The target was the N-acetyltransferase domain of mycothiol acetyltransferase from Catenulispora acidiphila, and the binder was a 94-residue minibinder.

Target sequence: IRIATFRPGVDDEAWVEVNARAFAHHPEQGSMTVQDLRDRMAEPWFDPEGFFLAWRGAKLAGFHWTKVHDHSAYGDGPVGEVYVVGLDPAEQGHGLGRTLTEVGLRHLHDRGLGEVILYVEADNTPAVAVYTKLGFTRRSADVMYQL

Starting binder sequence: SERRYLRVFLDEDPASFTPEERREILRLARRLAGLPPDMKPKVVRPHDDVLVANYGSDSSLPRDGGRATITIAGRPVTVNASVIGEEDLPFRVN

Co-folded model of the target and the binder:
């Protein structure tokens, strides 16, 4: 497994394909298109140096996409986010998810961020347990209503 | 295809509220987000938890949108609400 950063215009389709497999049971996340990816790449916060890809040879095995929220959005300091972590289903159960998570957290820590957040479905008990062991605690709920 | 969502952050567990209390919170959230008080949005999924790894600094609640604190059953509940597009939905970790 080789970890590298995302290359805009080069890795786009590979990411879309692995994201679809990783989130096959979450169509709101897994149905993201190349255009959807490019729209997010155009946002001011996008930083390919904080977008990590795990390669097994030529095959994309997983990823961790980080995000930084600027000072004005979250009070006195910038806030980092574990934005998306995904694995090809064939790569699950071998510690790659933890490795990718730690790589992104180290990146955010090296940026001097005092706070890192993430969003996890409240009933995803296994995932909550993983992040709790990494030092995360619950601070709030995020409730969505469709208009 | 421009679906919109009312996004509501709460500093308390939504499961701890009665249905009447949830209606009160939703009424406040609609007001904070500038929506009509009679609009009836639909809950589309279980809520997400926001987890924080704090390295010695600030509050994790967003400052964007409307924010208010109300008292429900003798305890303060802080509500932050805004309207977002589908492109702004948070991704979730697994």

The site centred on two target strands, roughly E115 to E121 and T137 to Q146, with helices and loops around them. The binder paired its own strands with these through backbone hydrogen bonds, while its tail lay against target Y83, Y119 and Y131. All structures and binding effects described here were computed rather than measured. Each candidate was compared with the parent sequence, meaning the best design up to that point.

## Candidate 1

I to M at position 84 and P to R at position 90 made for a worse predicted binder. Binder M84 still touched target M144, but R90 left the proline's spot on target Y119 and M144 for E28, M32 and a salt bridge with D36. Binder R92 also lost its hydrogen bond to target Q29, so the new charge pair may have come at the cost of a well-seated tail.

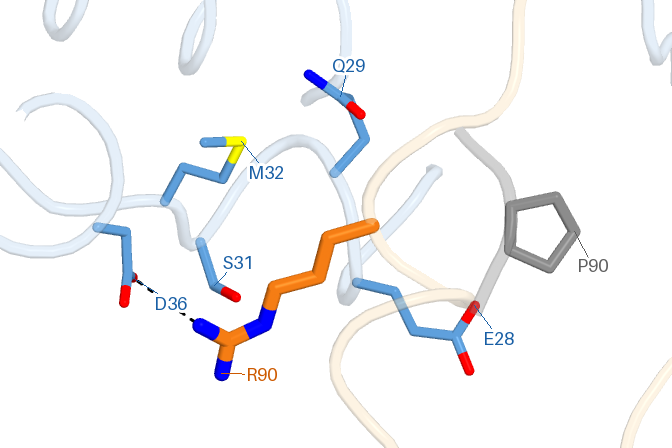
P to R at binder position 90 near target E28, M32 and D36, with the old side chain gray (old binder laid onto the new pose), the new one orange and target residues blue. Only one of the repeated predictions is pictured each time, with dashes for its possible hydrogen bonds; the text goes by what most predictions agree on, which may be fewer bonds.

## Candidate 2

V to I at both positions 52 and 83 brought no predicted gain or loss, so the parent sequence stayed. Binder I52 added target I117 to the valine's contacts with E115 and R139, and binder I83 remained on target L147. Both sites apparently had room for another methylene without needing it.

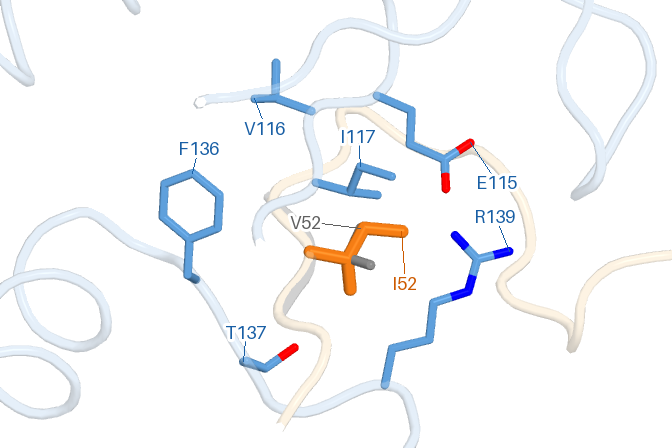
V to I at binder position 52, with target E115, I117 and R139.

## Candidate 3

With D to R at position 48 and Y to F at position 55, the modelled interaction was disfavoured. Binder R48 removed a like-charge pairing with target D142 and reached E121, while F55, in a loop, added target H109 and V116 to its G114 contact. These look like improvements, so the contacts did not explain the decline.

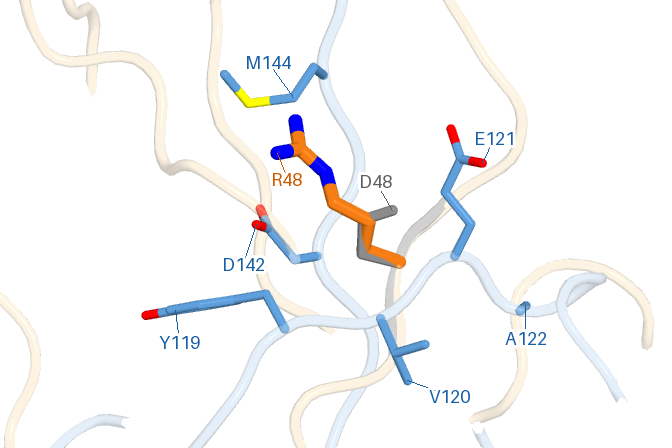
D to R at binder position 48, with target V120, E121 and D142.

## Candidate 4

H to F at position 47 and L to T at position 51 weakened predicted binding. Binder F47 traded side-chain contacts with target A122, A141 and V143 for M144. Binder L51 had sat between the two target strands, touching L118, V120, F136, T137 and R138, and threonine lost V120 and R138. A shorter, more polar side chain probably filled that space less well, though either replacement could have been responsible.

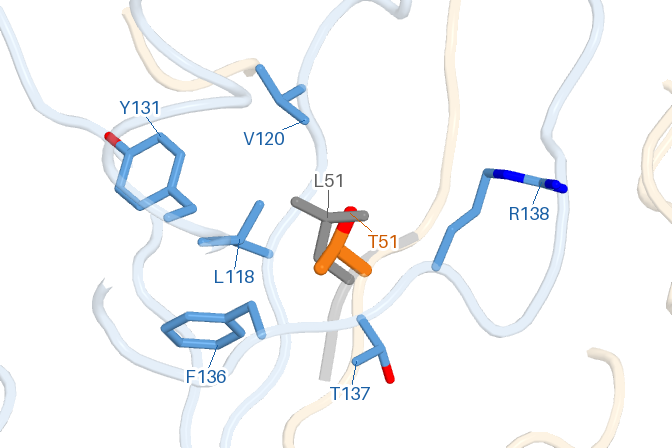
L to T at binder position 51, with target L118, V120 and F136.

## Candidate 5

For D to E at position 11 and P to N at position 90, computed binding was steady, and neither was kept. Binder E11 made a hydrogen bond involving backbone with target R138, where the aspartate had hardly reached the target. Binder N90 lost target M144 but stayed on Y119 and hydrogen-bonded to D142, suggesting that proline was not essential there.

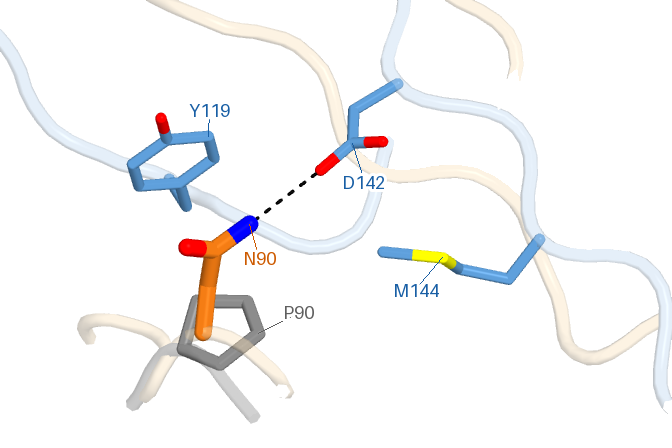
P to N at binder position 90, with target Y119, D142 and M144.

## Candidate 6

R to V at position 7 and L to R at position 51 made for a much worse predicted binder. No reliable bound structure emerged, so the new contacts were unknown. Valine could not have reproduced binder R7's salt bridge with target D142 or its hydrogen bond to Y119, and arginine at 51 would have brought a charge into a largely hydrophobic spot.

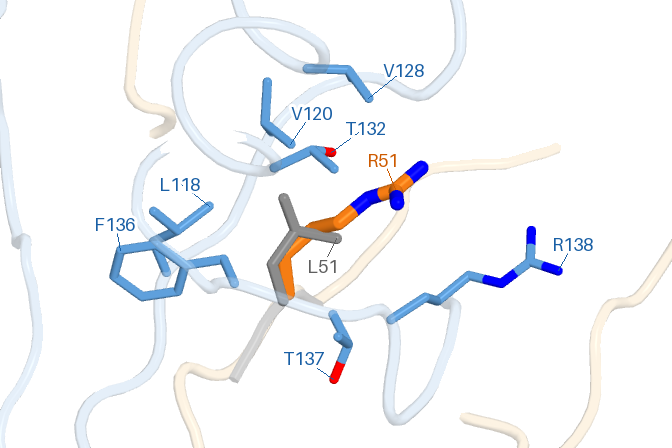
L to R at binder position 51, with target L118, V120 and F136.

## Candidate 7

The variant with A to L at position 53 and L to I at position 89 was predicted to bind better and became the parent sequence. Binder A53's methyl group had touched only target F136, whereas leucine also reached L105 and G135 and kept the backbone bond to V116. Binder I89 only grazed target M144, on which the leucine had rested. Better hydrophobic filling at 53 seemed the likelier cause, although the two replacements were not separated.

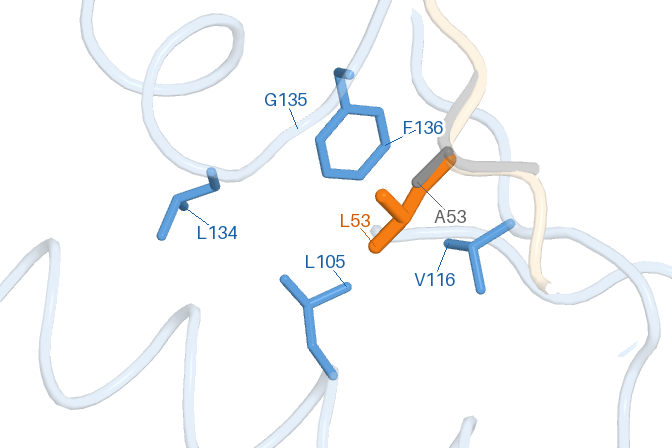
A to L at binder position 53, with target L105, G135 and F136.

## Candidate 8

Under Y to F at position 5 and Y to L at position 55, the predicted interaction was disfavoured. Binder F5 kept the tyrosine's contacts with target M144, Y145 and Q146. Binder L55 held on to target H109, L113 and G114 but lost V116. As in candidate 3, losing Y55 accompanied a decline, hinting that the tyrosine itself mattered.

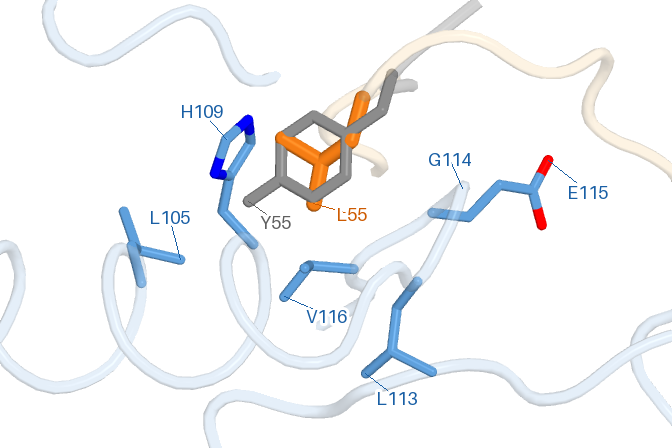
Y to L at binder position 55, with target H109, G114 and V116.

## Candidate 9

V to L at position 43 and R to K at position 63 greatly strengthened predicted binding, and both were carried forward. Binder L43, on a strand, lay against target Y145 as the valine had, and binder V8 and P14 gained contact with target V143. Binder K63 kept the backbone bond to target A73 but lost the arginine's hydrogen bond to G75 and salt bridge with D76. Leucine may have fitted the aromatic ring more snugly, but the contacts did not account for so large a gain.

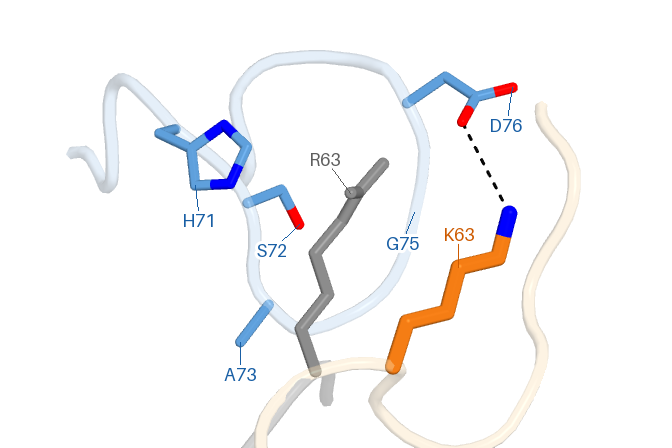
R to K at binder position 63, with target A73, G75 and D76.

## Candidate 10

For K to M at position 42 and K to Q at position 63, modelled binding was lower. Both binder residues kept their backbone bonds, to target Q146 and A73 respectively, but binder V8 and P14 lost target V143 again. That shift, or the removal of two positive charges, may have contributed.

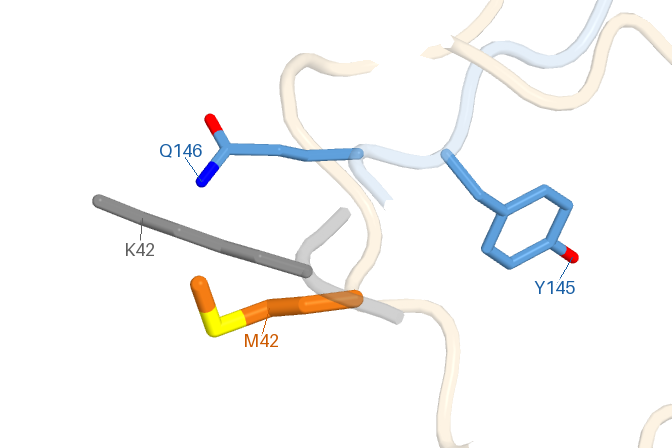
K to M at binder position 42, with target Y145 and Q146.

## Candidate 11

L to M at position 53 and D to K at position 58 left predicted binding unchanged, and the parent sequence stood. Binder M53 lost target L105 but still covered G135 and F136, so a flexible hydrophobic side chain of similar size seemed sufficient. Binder position 58 only brushed the target near E115 with either charge.

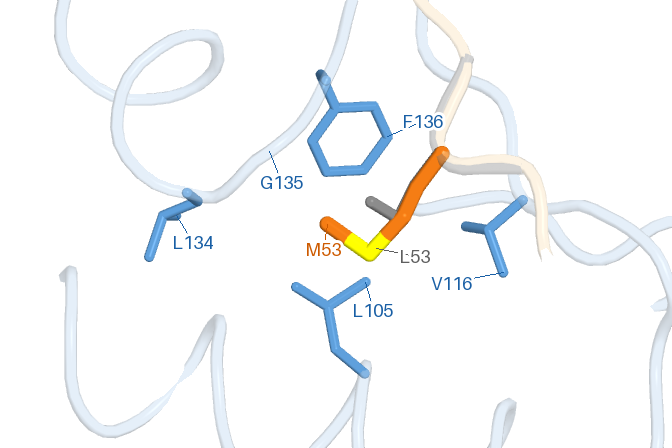
L to M at binder position 53, with target L105, G135 and F136.

## Candidate 12

The variant with L to F at both positions 51 and 53 was predicted to bind far worse and was dropped. Both binder rings kept the leucines' contacts, with F51 adding target V128 and F53 adding L134. More contact evidently did not mean a better fit, and two rigid rings on the same face of the strand may have crowded the space around target F136.

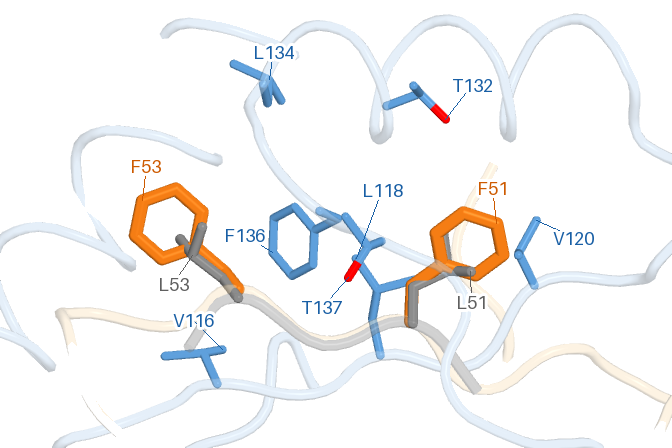
L to F at binder positions 51 and 53, with target L118, V120, L134 and F136.

## Candidate 13

With D to V at position 48 and L to S at position 53, the computed interaction was strongly disfavoured. Binder V48 added target Y119 and E121, but S53 lost L105 and G135, and nearby binder Y55 lost target H109 and V116. A small polar side chain probably left the hydrophobic patch underfilled, though losing the aspartate may also have hurt.

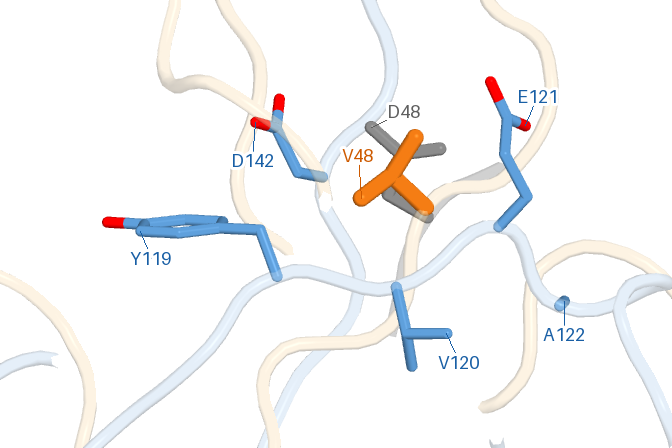
D to V at binder position 48, with target Y119, V120 and D142.

## Candidate 14

R to V at position 45 and P to V at position 62 weakened modelled binding. Binder R45 had formed a salt bridge with target E28 and both touched and backbone-bonded to M144, while valine made no lasting contact. Binder V62 only skimmed target Y74, where the proline had rested. Both losses plausibly contributed.

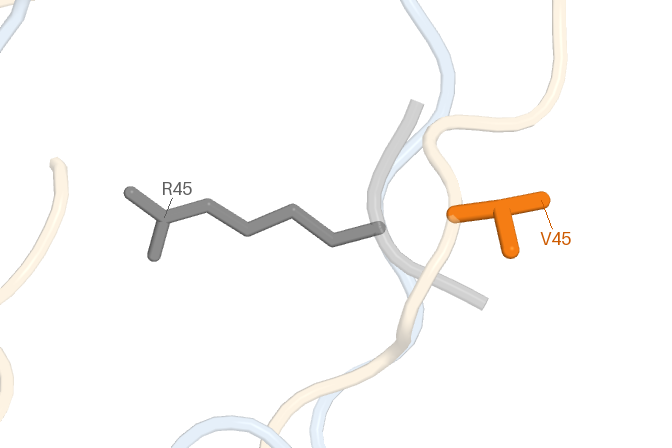
R to V at binder position 45, with the old binder laid onto the new pose and no target residue close enough to draw.

## Candidate 15

For D to R at position 48 and P to L at position 90, predicted binding was much lower. Binder R48 formed a salt bridge with target D142, but L90 left target Y119 for E28, and binder R45 lost its backbone bond to target M144. As in candidate 1, the decline coincided with position 90 leaving Y119. Every candidate lacking binder D48 also fared worse, despite that residue's apparent charge mismatch.

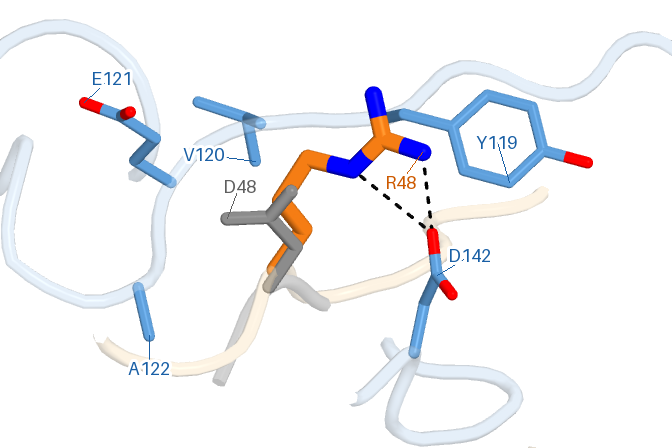
D to R at binder position 48, with target Y119, E121 and D142.

## Candidate 16

Y to N at position 5 and F to I at position 9 made no real difference to the prediction and were not adopted. Binder N5 kept only target M144, losing Y145 and Q146, and I9 gave up the ring's close contact with target Y119 and D142. These aromatics seemed dispensable, although a regained salt bridge between binder R7 and target D142 may have compensated.

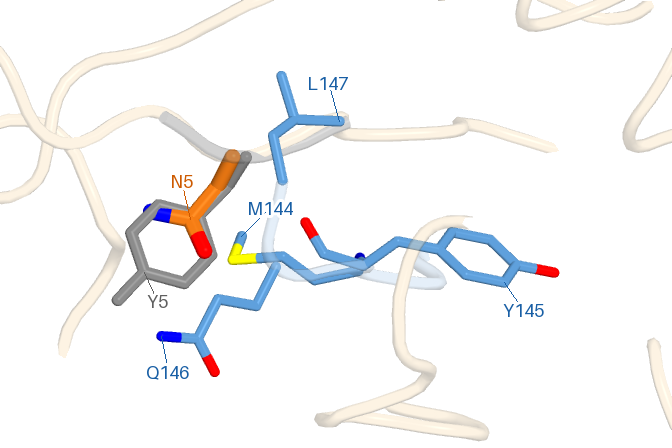
Y to N at binder position 5, with target M144, Y145 and Q146.

## Candidate 17

The variant with D to S at position 49 and L to E at position 51 was predicted to bind much worse. Binder D49's salt bridge with target R138 disappeared, and the strand pairing slipped: S49 bonded to target A122 instead of V120, and E51 to V120 instead of L118. The glutamate ended up beside target R138, plausibly because a charge was unwelcome among L118 and F136.

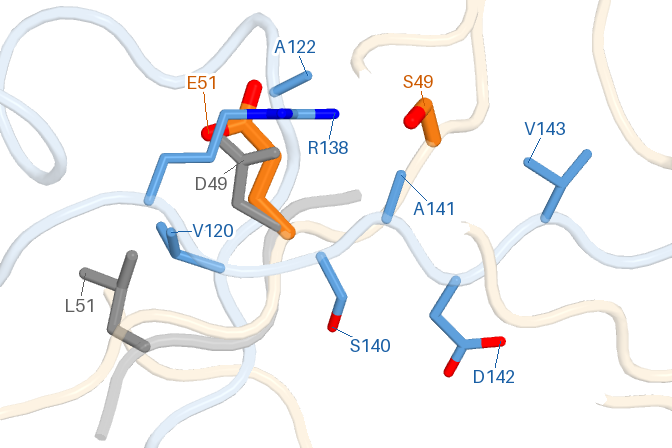
D to S at binder position 49 and L to E at 51, with target V120, A122 and R138, and the old binder laid onto the new pose.

## Candidate 18

Under L to Q at position 10 and L to E at position 53, the modelled interaction was heavily disfavoured. Binder Q10 kept the backbone bond to target A141. Binder E53 hydrogen-bonded to target H109 but lost L105 and G135, while binder Y55 lost target H109 and V116. One polar bond seemed a poor trade for that hydrophobic cover.

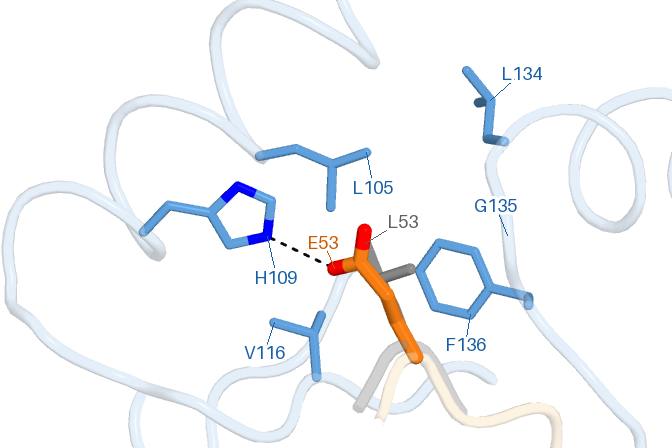
L to E at binder position 53, with target L105, H109 and F136.

## The resulting design

The best design was candidate 9, with V to L at position 43, A to L at 53, R to K at 63 and L to I at 89. It had a confidently modelled interface and was predicted to bind far better than the starting binder.

Final binder sequence: SERRYLRVFLDEDPASFTPEERREILRLARRLAGLPPDMKPKLVRPHDDVLVLNYGSDSSLPKDGGRATITIAGRPVTVNASVIGEEDIPFRVN

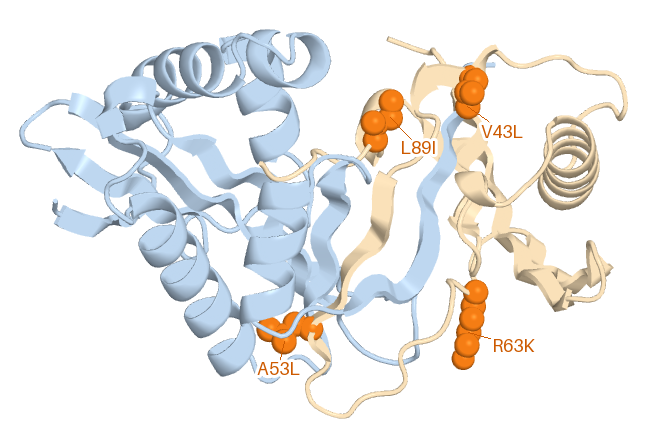
The final complex, with the target pale blue, the binder pale orange and the side chains that differ from the start as orange spheres.

Replacements always came in pairs, so preferences at single positions remained inferences. The predictions favoured a binder that paired with both target strands and held medium-sized hydrophobic side chains near target F136: leucine at binder position 51, and leucine or methionine at 53. They also favoured binder L43 on target Y145 together with K63, and keeping R45 by target E28, D48 in place, D49 by target R138, Y55 by target H109, and a compact residue at 90 on target Y119. Binder positions 5, 9, 11, 52, 58 and 83 tolerated the changes tried in the neutral candidates. The choices to avoid were charged or small polar residues at 51 or 53, phenylalanine at both, and long side chains at 90, even when they offered extra contacts or a new salt bridge.